Scientist: An arginine on the target, an SDR family oxidoreductase from Streptomyces, sits among acidic and aromatic side chains from a nanobody binder.

The target sequence is: MPGGAAGRSLGESTAQDWTTTWELNAGHSARLAAAALPHLRAAGGGAVVVIASISGWKPGPQAQYGAAKAAQIHLVSSLARELGPDNIRVNAVSPGSMLIPGKRWDRMRTEDPAAYERFLDEFPARSLVSPVEVAEVVAFLLSDGARGISGANIPVDRAQNAPTPDGY

The starting binder is: EVQLQESGGGLVQAGGSLRLSCAASGRLVGIEGMGWFRQAPGKEREFVAEIYLDVDRTYYADSVKGRFTISRDNAKNTVYLQMNSLKPEDTAVYYCAAELEDDFESDYWGQGTQVTVSS

Structure prediction before any mutation:
Amino acid sequence: MPGGAAGRSLGESTAQDWTTTWELNAGHSARLAAAALPHLRAAGGGAVVVIASISGWKPGPQAQYGAAKAAQIHLVSSLARELGPDNIRVNAVSPGSMLIPGKRWDRMRTEDPAAYERFLDEFPARSLVSPVEVAEVVAFLLSDGARGISGANIPVDRAQNAPTPDGY
Amino acid sequence: EVQLQESGGGLVQAGGSLRLSCAASGRLVGIEGMGWFRQAPGKEREFVAEIYLDVDRTYYADSVKGRFTISRDNAKNTVYLQMNSLKPEDTAVYYCAAELEDDFESDYWGQGTQVTVSS
Repeated sequence: MPGGAAGRSLGESTAQDWTTTWELNAGHSARLAAAALPHLRAAGGGAVVVIASISGWKPGPQAQYGAAKAAQIHLVSSLARELGPDNIRVNAVSPGSMLIPGKRWDRMRTEDPAAYERFLDEFPARSLVSPVEVAEVVAFLLSDGARGISGANIPVDRAQNAPTPDGY
Repeated sequence: EVQLQESGGGLVQAGGSLRLSCAASGRLVGIEGMGWFRQAPGKEREFVAEIYLDVDRTYYADSVKGRFTISRDNAKNTVYLQMNSLKPEDTAVYYCAAELEDDFESDYWGQGTQVTVSS
């Protein structure tokens, strides 16, 4: 794929950047759901969880990514209505920033502790979400305990993106 | 599906300079940072330098600050590591890495390029 480095501005983006980003996120989710559909119907129903992101509504520097995540969230609502007659639930989980061993935030704790402390100000509890916490919500949404939940977008971000007093 | 190709390694005398390049190809949207790690024989891979593409910020390991500079050329999808005032302890295989915005995707790594600094 020709072009510049990832994280492109609007003016640097190509049509392929937008198409590829959509396919890797919303398109991929739709295709996987479609592929699973015969099996879910044969089983008499089931549940689908799509991993989206807070980037689906929190503005960021990579508009292509945010737009694709917003498309995932909307797709979930549409599919929940379409597949409801088949007893199939469809929900999104939107993680906030996660503390993953070896990745950006984990490295920042040692490489630039002051920047990490400032970043924690985004979390009222001063703690990032863990991958285990996200996985537990996904497992719940797939279980019969969540049988009344379909079409939802569930943030798992420890209030990182909950309204502040200034934006309340 | 991101491919990273390092180049520019080699043998150099202490006090010398080398410039490493890492060309990225394949899926490029979604990469939030690119950087360099190194691994000396018998040691664990260690962080060297990283550039975050969203704010153009750079980070360096203490051992290389003031001697190494990371930069990028967006038109060429390439990140550079300018290595000055090289020391024998800088001898290692240098790996390029790309970190993705999607935390559920693994980072991508190049095959590495050898840098050897003779005394």

Colleague: That is the target's Arg104. All structures and binding effects here are computed, not measured. Numbering runs sequentially along each chain, with no antibody scheme. Each step changes the working design, the best binder so far.

Scientist: First come L28K in CDR1 and D102F in CDR3. Leu28 grazes target Gly4 and Ala6, while Asp102 forms a salt bridge with target Lys69. Is the pair an upgrade?

Colleague: No, a large predicted downgrade, with no reliable placement on the target. Phenylalanine cannot keep the salt bridge, but either substitution could be responsible. The start remains the working design.

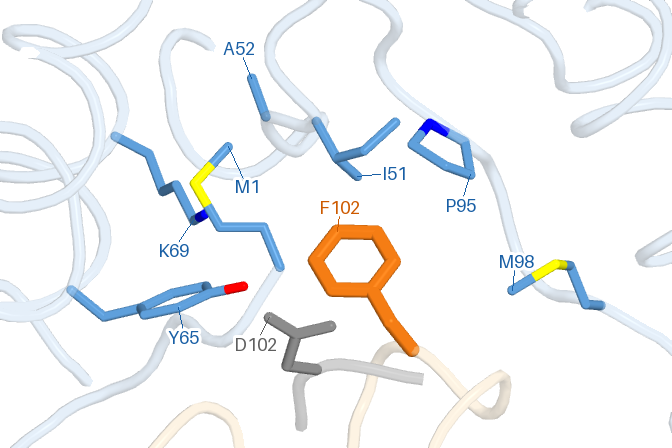
D102F near target Tyr65, Lys69 and Met98, with the old side chain gray, the new one orange and target residues blue. Only one of the repeated predictions is pictured each time, with dashes for its possible hydrogen bonds; some don't hold up in repeat predictions, and the text doesn't count them.

Scientist: Next are I31P and L100I. Ile31 rests against target Ala6 and hydrogen-bonds through its backbone to target Gln62; Leu100 only brushes target Lys103. Tell me whether they leave binding better or worse.

Colleague: Worse, by prediction, so both are dropped. The binding geometry is uncertain. Proline lacks an amide hydrogen and restricts the backbone, which might disturb CDR1, though L100I could also contribute.

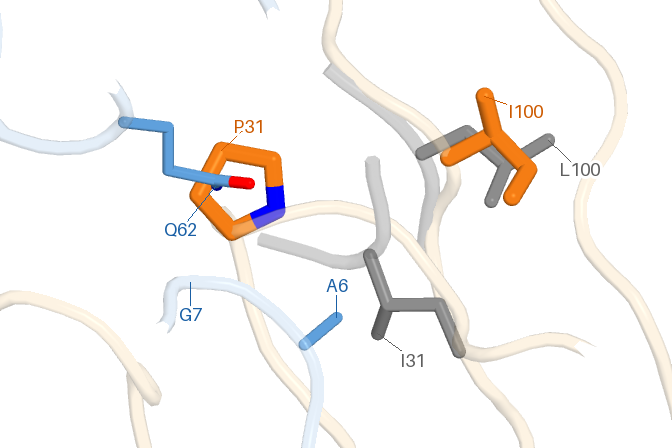
I31P and L100I laid onto the earlier pose, with target Ala6, Gly7 and Gln62.

Scientist: In CDR3, Glu105 makes a backbone hydrogen bond to target Lys103, and Asp107 a salt bridge. Does the binder bind better with E105R and D107Q?

Colleague: No, it is expected to bind worse, and neither stays. No dependable pose emerges, but removing two acids and adding a positive charge plausibly suits that lysine poorly.

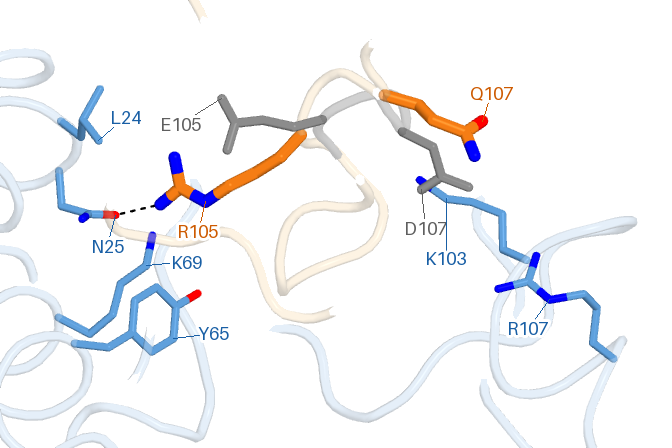
E105R and D107Q, with target residues including Lys103 and Arg107.

Scientist: Glu32 in CDR1 forms a salt bridge with target Arg104, and Asp103 in CDR3 lies against target Met98 and Ile100. Is E32D with D103P an upgrade?

Colleague: No, more of a predicted sidegrade, and it is not kept. Asp32 retains the bridge and packs against the arginine, while Pro103 still meets target Met98. Preserving the charge pair may explain the tolerance.

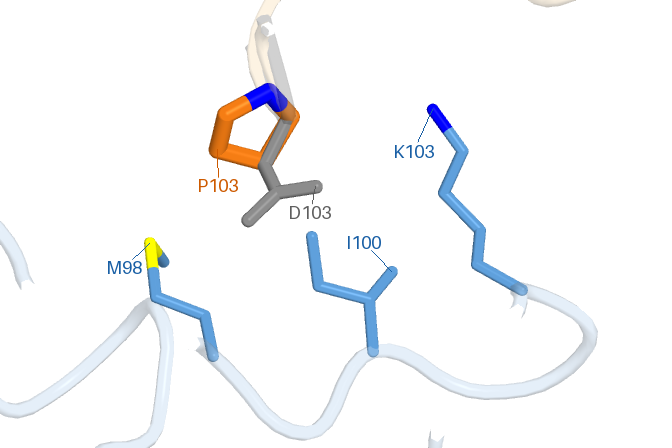
D103P beside target Met98, Ile100 and Lys103.

Scientist: Take L53Q with D103S. Leu53 in CDR2 contacts target Ala6, and Asp103 again has target Met98 and Ile100. Is binding better or worse?

Colleague: Neither; modelled binding looks about equal, so the working design stands. Gln53 hydrogen-bonds to the backbone of target Ala6, while Ser103 only skims its neighbours. Gains and losses may cancel, or neither may matter much.

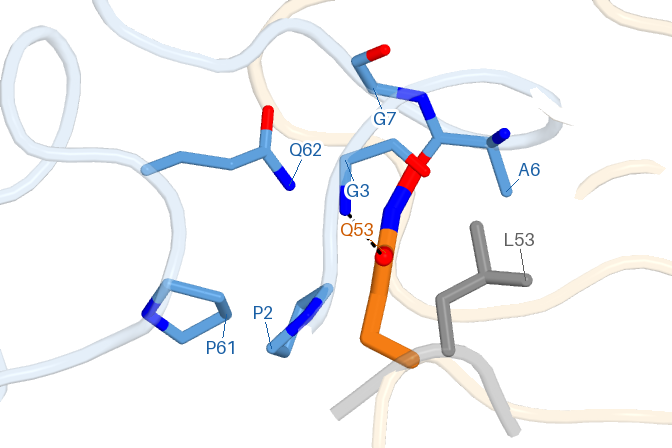
L53Q near target Ala6, Gly7 and Gln62, with the old binder laid onto the new pose.

Scientist: Glu101 in CDR3 leans on target Tyr65. Does the binder bind better with E101G alone?

Colleague: No, about the same in the prediction, and it is set aside. Glycine makes no lasting target contact, which suggests the glutamate contributes little.

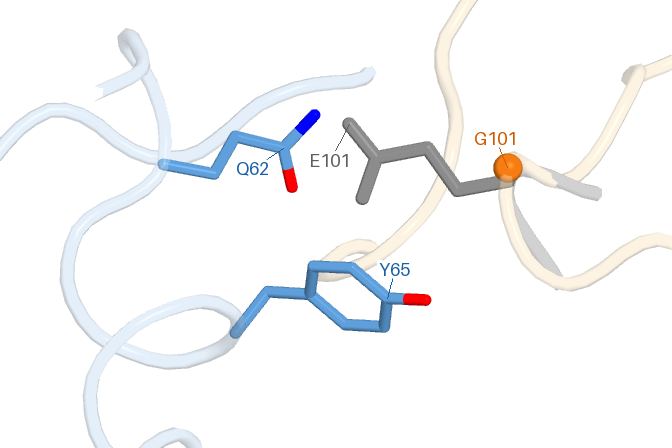
E101G beside target Gln62 and Tyr65.

Scientist: Now I31L and F104E. Ile31 has its contacts with target Ala6 and Gln62, and Phe104 in CDR3 nestles against target Ile51, Pro95 and Met98. An upgrade?

Colleague: No, a large computed downgrade, with no trustworthy pose, and both are discarded. Putting a carboxylate into a hydrophobic patch is the likelier cost, although the change in branching at position 31 is not tested separately.

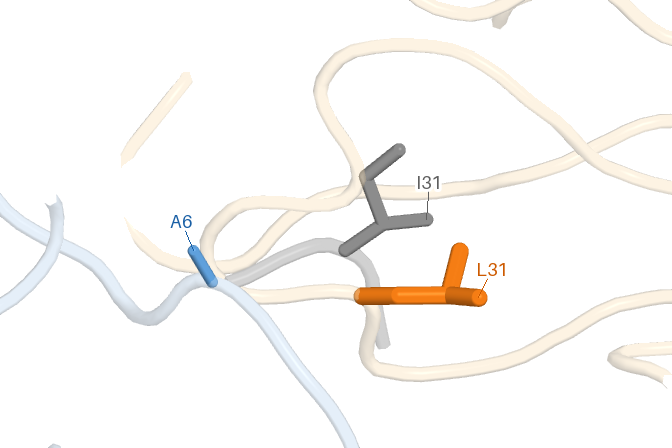
I31L beside target Ala6.

Scientist: L53F on its own enlarges the side chain touching target Ala6. Tell me whether that leaves binding better or worse.

Colleague: Neither; predicted binding is about equal, and leucine stays. The ring only grazes target Pro2 and Ala6, while binder Ile31 loses its contacts with target Ala6 and Gln62. The extra bulk seems to find little to grip in this pose.

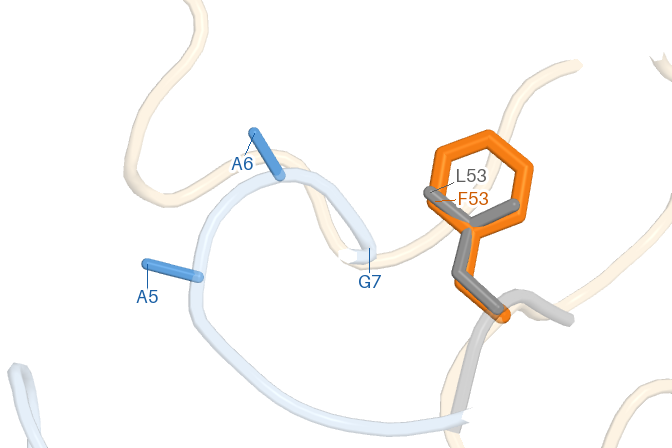
L53F beside target Ala5, Ala6 and Gly7.

Scientist: I31F puts a ring where isoleucine meets target Ala6 and Gln62, and D103R reverses the charge beside target Met98 and Ile100. Does the binder bind better?

Colleague: No, worse in the model, so neither is retained. Without a credible pose, the cause is open: the ring might crowd CDR1, or the arginine might repel target Lys103.

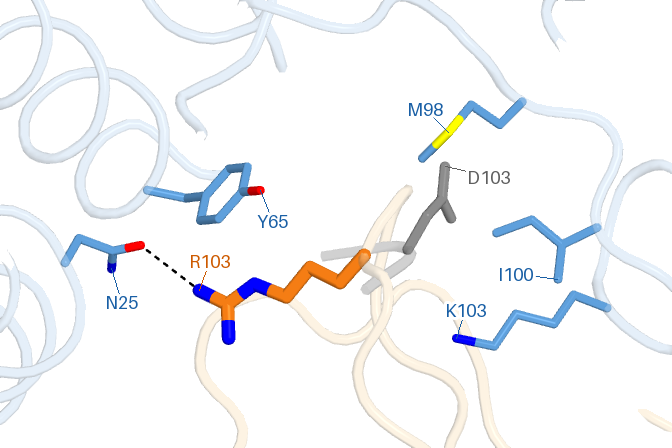
D103R near target Met98, Ile100 and Lys103.

Scientist: Gly30 in CDR1 makes a backbone hydrogen bond to target Gln62, and Glu101 contacts target Tyr65. Is G30D with E101L an upgrade?

Colleague: Yes, a predicted upgrade, and it becomes the working design. Asp30 hydrogen-bonds to target Thr21 and Asn25 and touches Tyr65, while Leu101 packs against target Gln62 and Tyr65. Binder Asp102 loses its bridge to target Lys69, so that bridge appears dispensable. A carboxylate suits those polar donors and leucine suits an aromatic face, so either substitution could help.

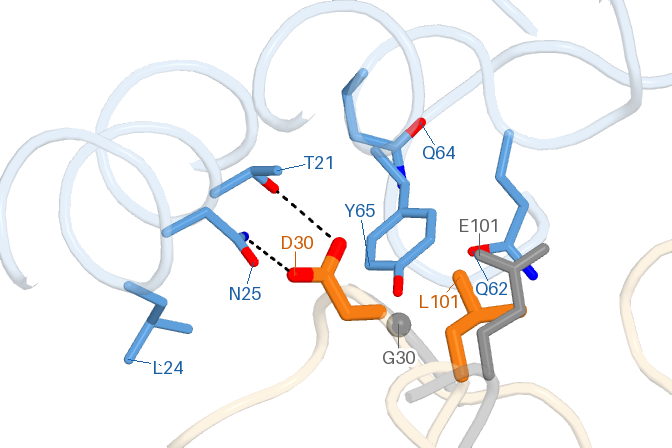
G30D and E101L among target Thr21, Asn25, Gln62 and Tyr65.

Scientist: In CDR2, Leu53 now only brushes target Ala6 and Gly7, and Val55 hardly reaches target Arg104. Do L53F and V55D leave binding better or worse?

Colleague: Better, by prediction, and both carry forward. Phe53 settles against target Ala6, and Asp55 forms a salt bridge with target Arg104, though binder Glu99 loses its bridge to target Arg107. Since L53F alone made little difference earlier, the new charge pair is the likelier source, but the background has changed and V55D is not isolated.

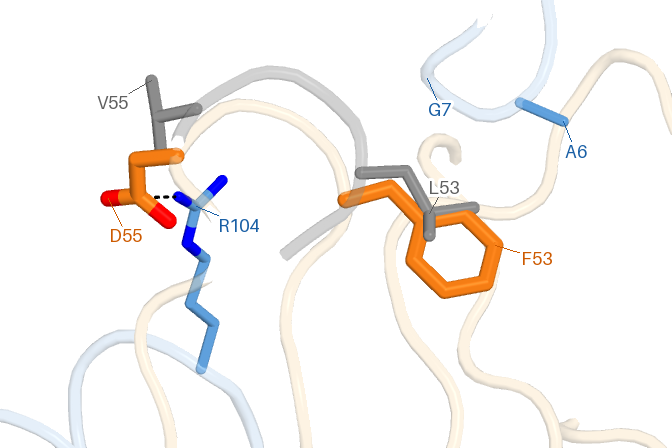
L53F and V55D with target Ala6, Gly7 and Arg104.

Scientist: Glu50 in CDR2 forms a salt bridge with target Arg107. Does the binder bind better with E50D?

Colleague: Yes, it is expected to bind better, and Asp50 joins the working design. It keeps the bridge and also packs against the arginine. Binder Glu99 gains packing with target Arg104, and binder Glu105 recovers its backbone hydrogen bond to target Lys103, although some other contacts go. An acid shorter by one methylene may let the surfaces fit more closely.

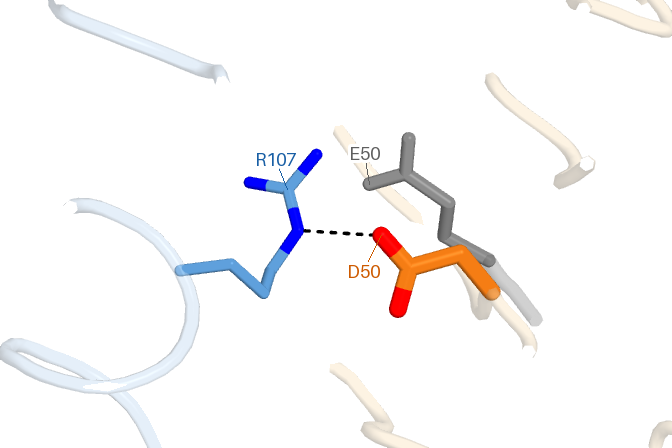
E50D beside target Arg107.

Scientist: Leu28 now rests on target Arg8, and Asp50 pairs with target Arg107. Is L28T with D50E an upgrade?

Colleague: No, a large predicted downgrade, and it is dropped. Thr28 only skims target Ala6 and Arg8. Glu50 keeps the bridge, but binder Asp30 loses its contacts with target Asn25 and Tyr65. Restoring the longer acid probably accounts for some of the decline, and the smaller threonine may add to it.

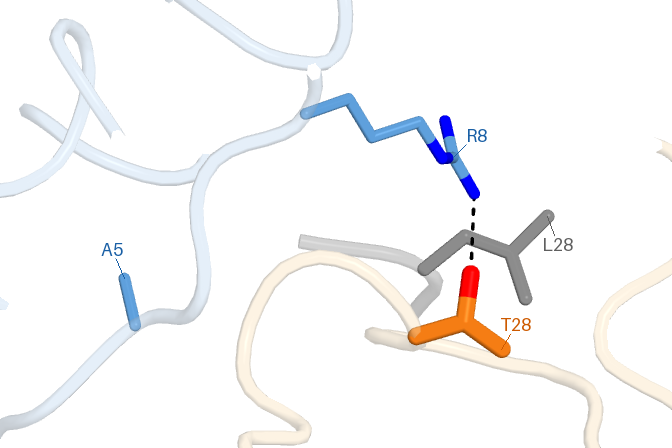
L28T near target Ala5 and Arg8.

Scientist: Val29 in CDR1 sits against target Asp17 and Thr20. Tell me whether V29F, again with D50E opposite target Arg107, leaves binding better or worse.

Colleague: Far worse in the model, so the working design stands. Phe29 keeps those contacts and adds target Thr21, and Glu50 retains its bridge. Yet binder Asp30 again loses target Asn25 and Tyr65. That repeated loss points toward the shared D50E, so the ring cannot be judged alone.

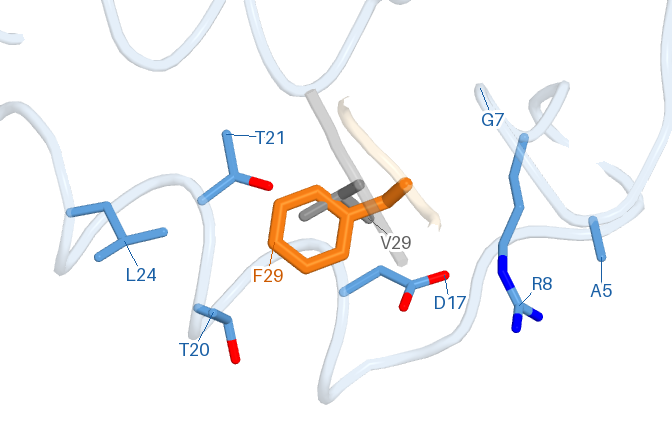
V29F beside target Asp17, Thr20 and Thr21.

Scientist: Asp30 hydrogen-bonds to target Thr21 and Asn25, while Tyr59 in CDR2 spans target Arg107, Met108, Glu111 and Asp112. Does the binder bind better with D30N and Y59F?

Colleague: No, predicted binding is worse, and both are left out. Asn30 touches target Tyr65 but makes neither hydrogen bond, and Phe59 loses target Asp112. The carboxylate may be the better acceptor here, and the tyrosine hydroxyl may help too; their effects cannot be separated.

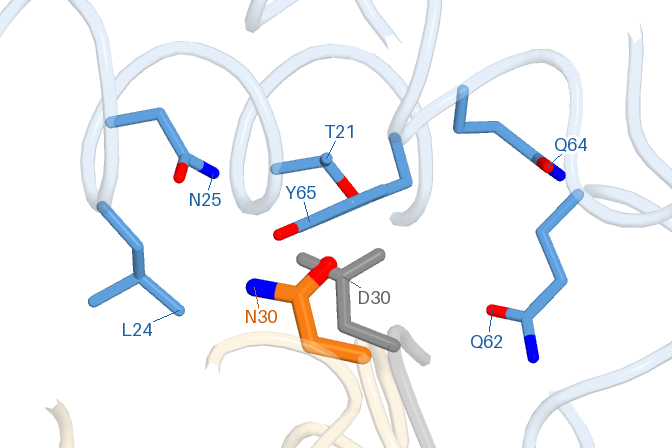
D30N near target Thr21, Asn25 and Tyr65.

Scientist: In CDR3, Asp102 now just grazes target Tyr65, and Asp103 contacts target Met98 and Ile100. Is D102L with D103L an upgrade?

Colleague: No, a large computed downgrade, so neither stays. Leu102 only brushes target Asn25, and Leu103 keeps only target Met98. Binder Glu99, Leu101 and Glu105 also lose contacts, suggesting that the two leucines unsettle the loop.

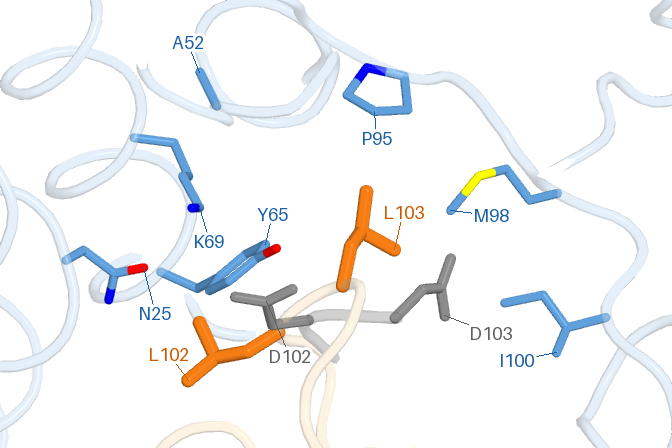
D102L and D103L, with target residues including Asn25, Tyr65, Met98 and Ile100.

Scientist: Which design comes out best?

Colleague: The one carrying G30D, E50D, L53F, V55D and E101L. It is predicted to bind far better than the start, with moderate confidence in the modelled interface.

Its sequence is: EVQLQESGGGLVQAGGSLRLSCAASGRLVDIEGMGWFRQAPGKEREFVADIYFDDDRTYYADSVKGRFTISRDNAKNTVYLQMNSLKPEDTAVYYCAAELLDDFESDYWGQGTQVTVSS

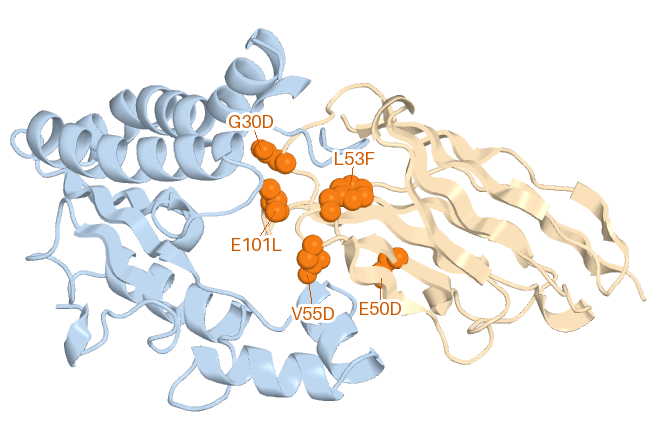
The whole final complex, with the target pale blue, the binder pale orange and side chains that differ from the start as orange spheres.

Scientist: So what does this target want from a binder?

Colleague: The predictions favor acids facing its basic patch: binder Glu32, Asp54 and Asp55 at target Arg104, Asp50 at target Arg107, and Asp107 at target Lys103. Length matters as well as charge, and the clearest evidence is for aspartate over glutamate at position 50.

Elsewhere, the favored design has Asp30 hydrogen-bonding to target Thr21 and Asn25, Leu101 against target Tyr65, Tyr59 along the target's Arg107 to Asp112 stretch, and hydrophobic Phe104 against target Ile51, Met98 and Val134. Binder position 53 tolerates varied side chains, and position 103 appears to accept serine or proline.

The predictions discourage replacing binder Ile31, putting a charge at 104, making 102 hydrophobic, or turning the CDR3 acids into arginines. Those cautions all come from paired substitutions, so each is less certain than the preference at position 50.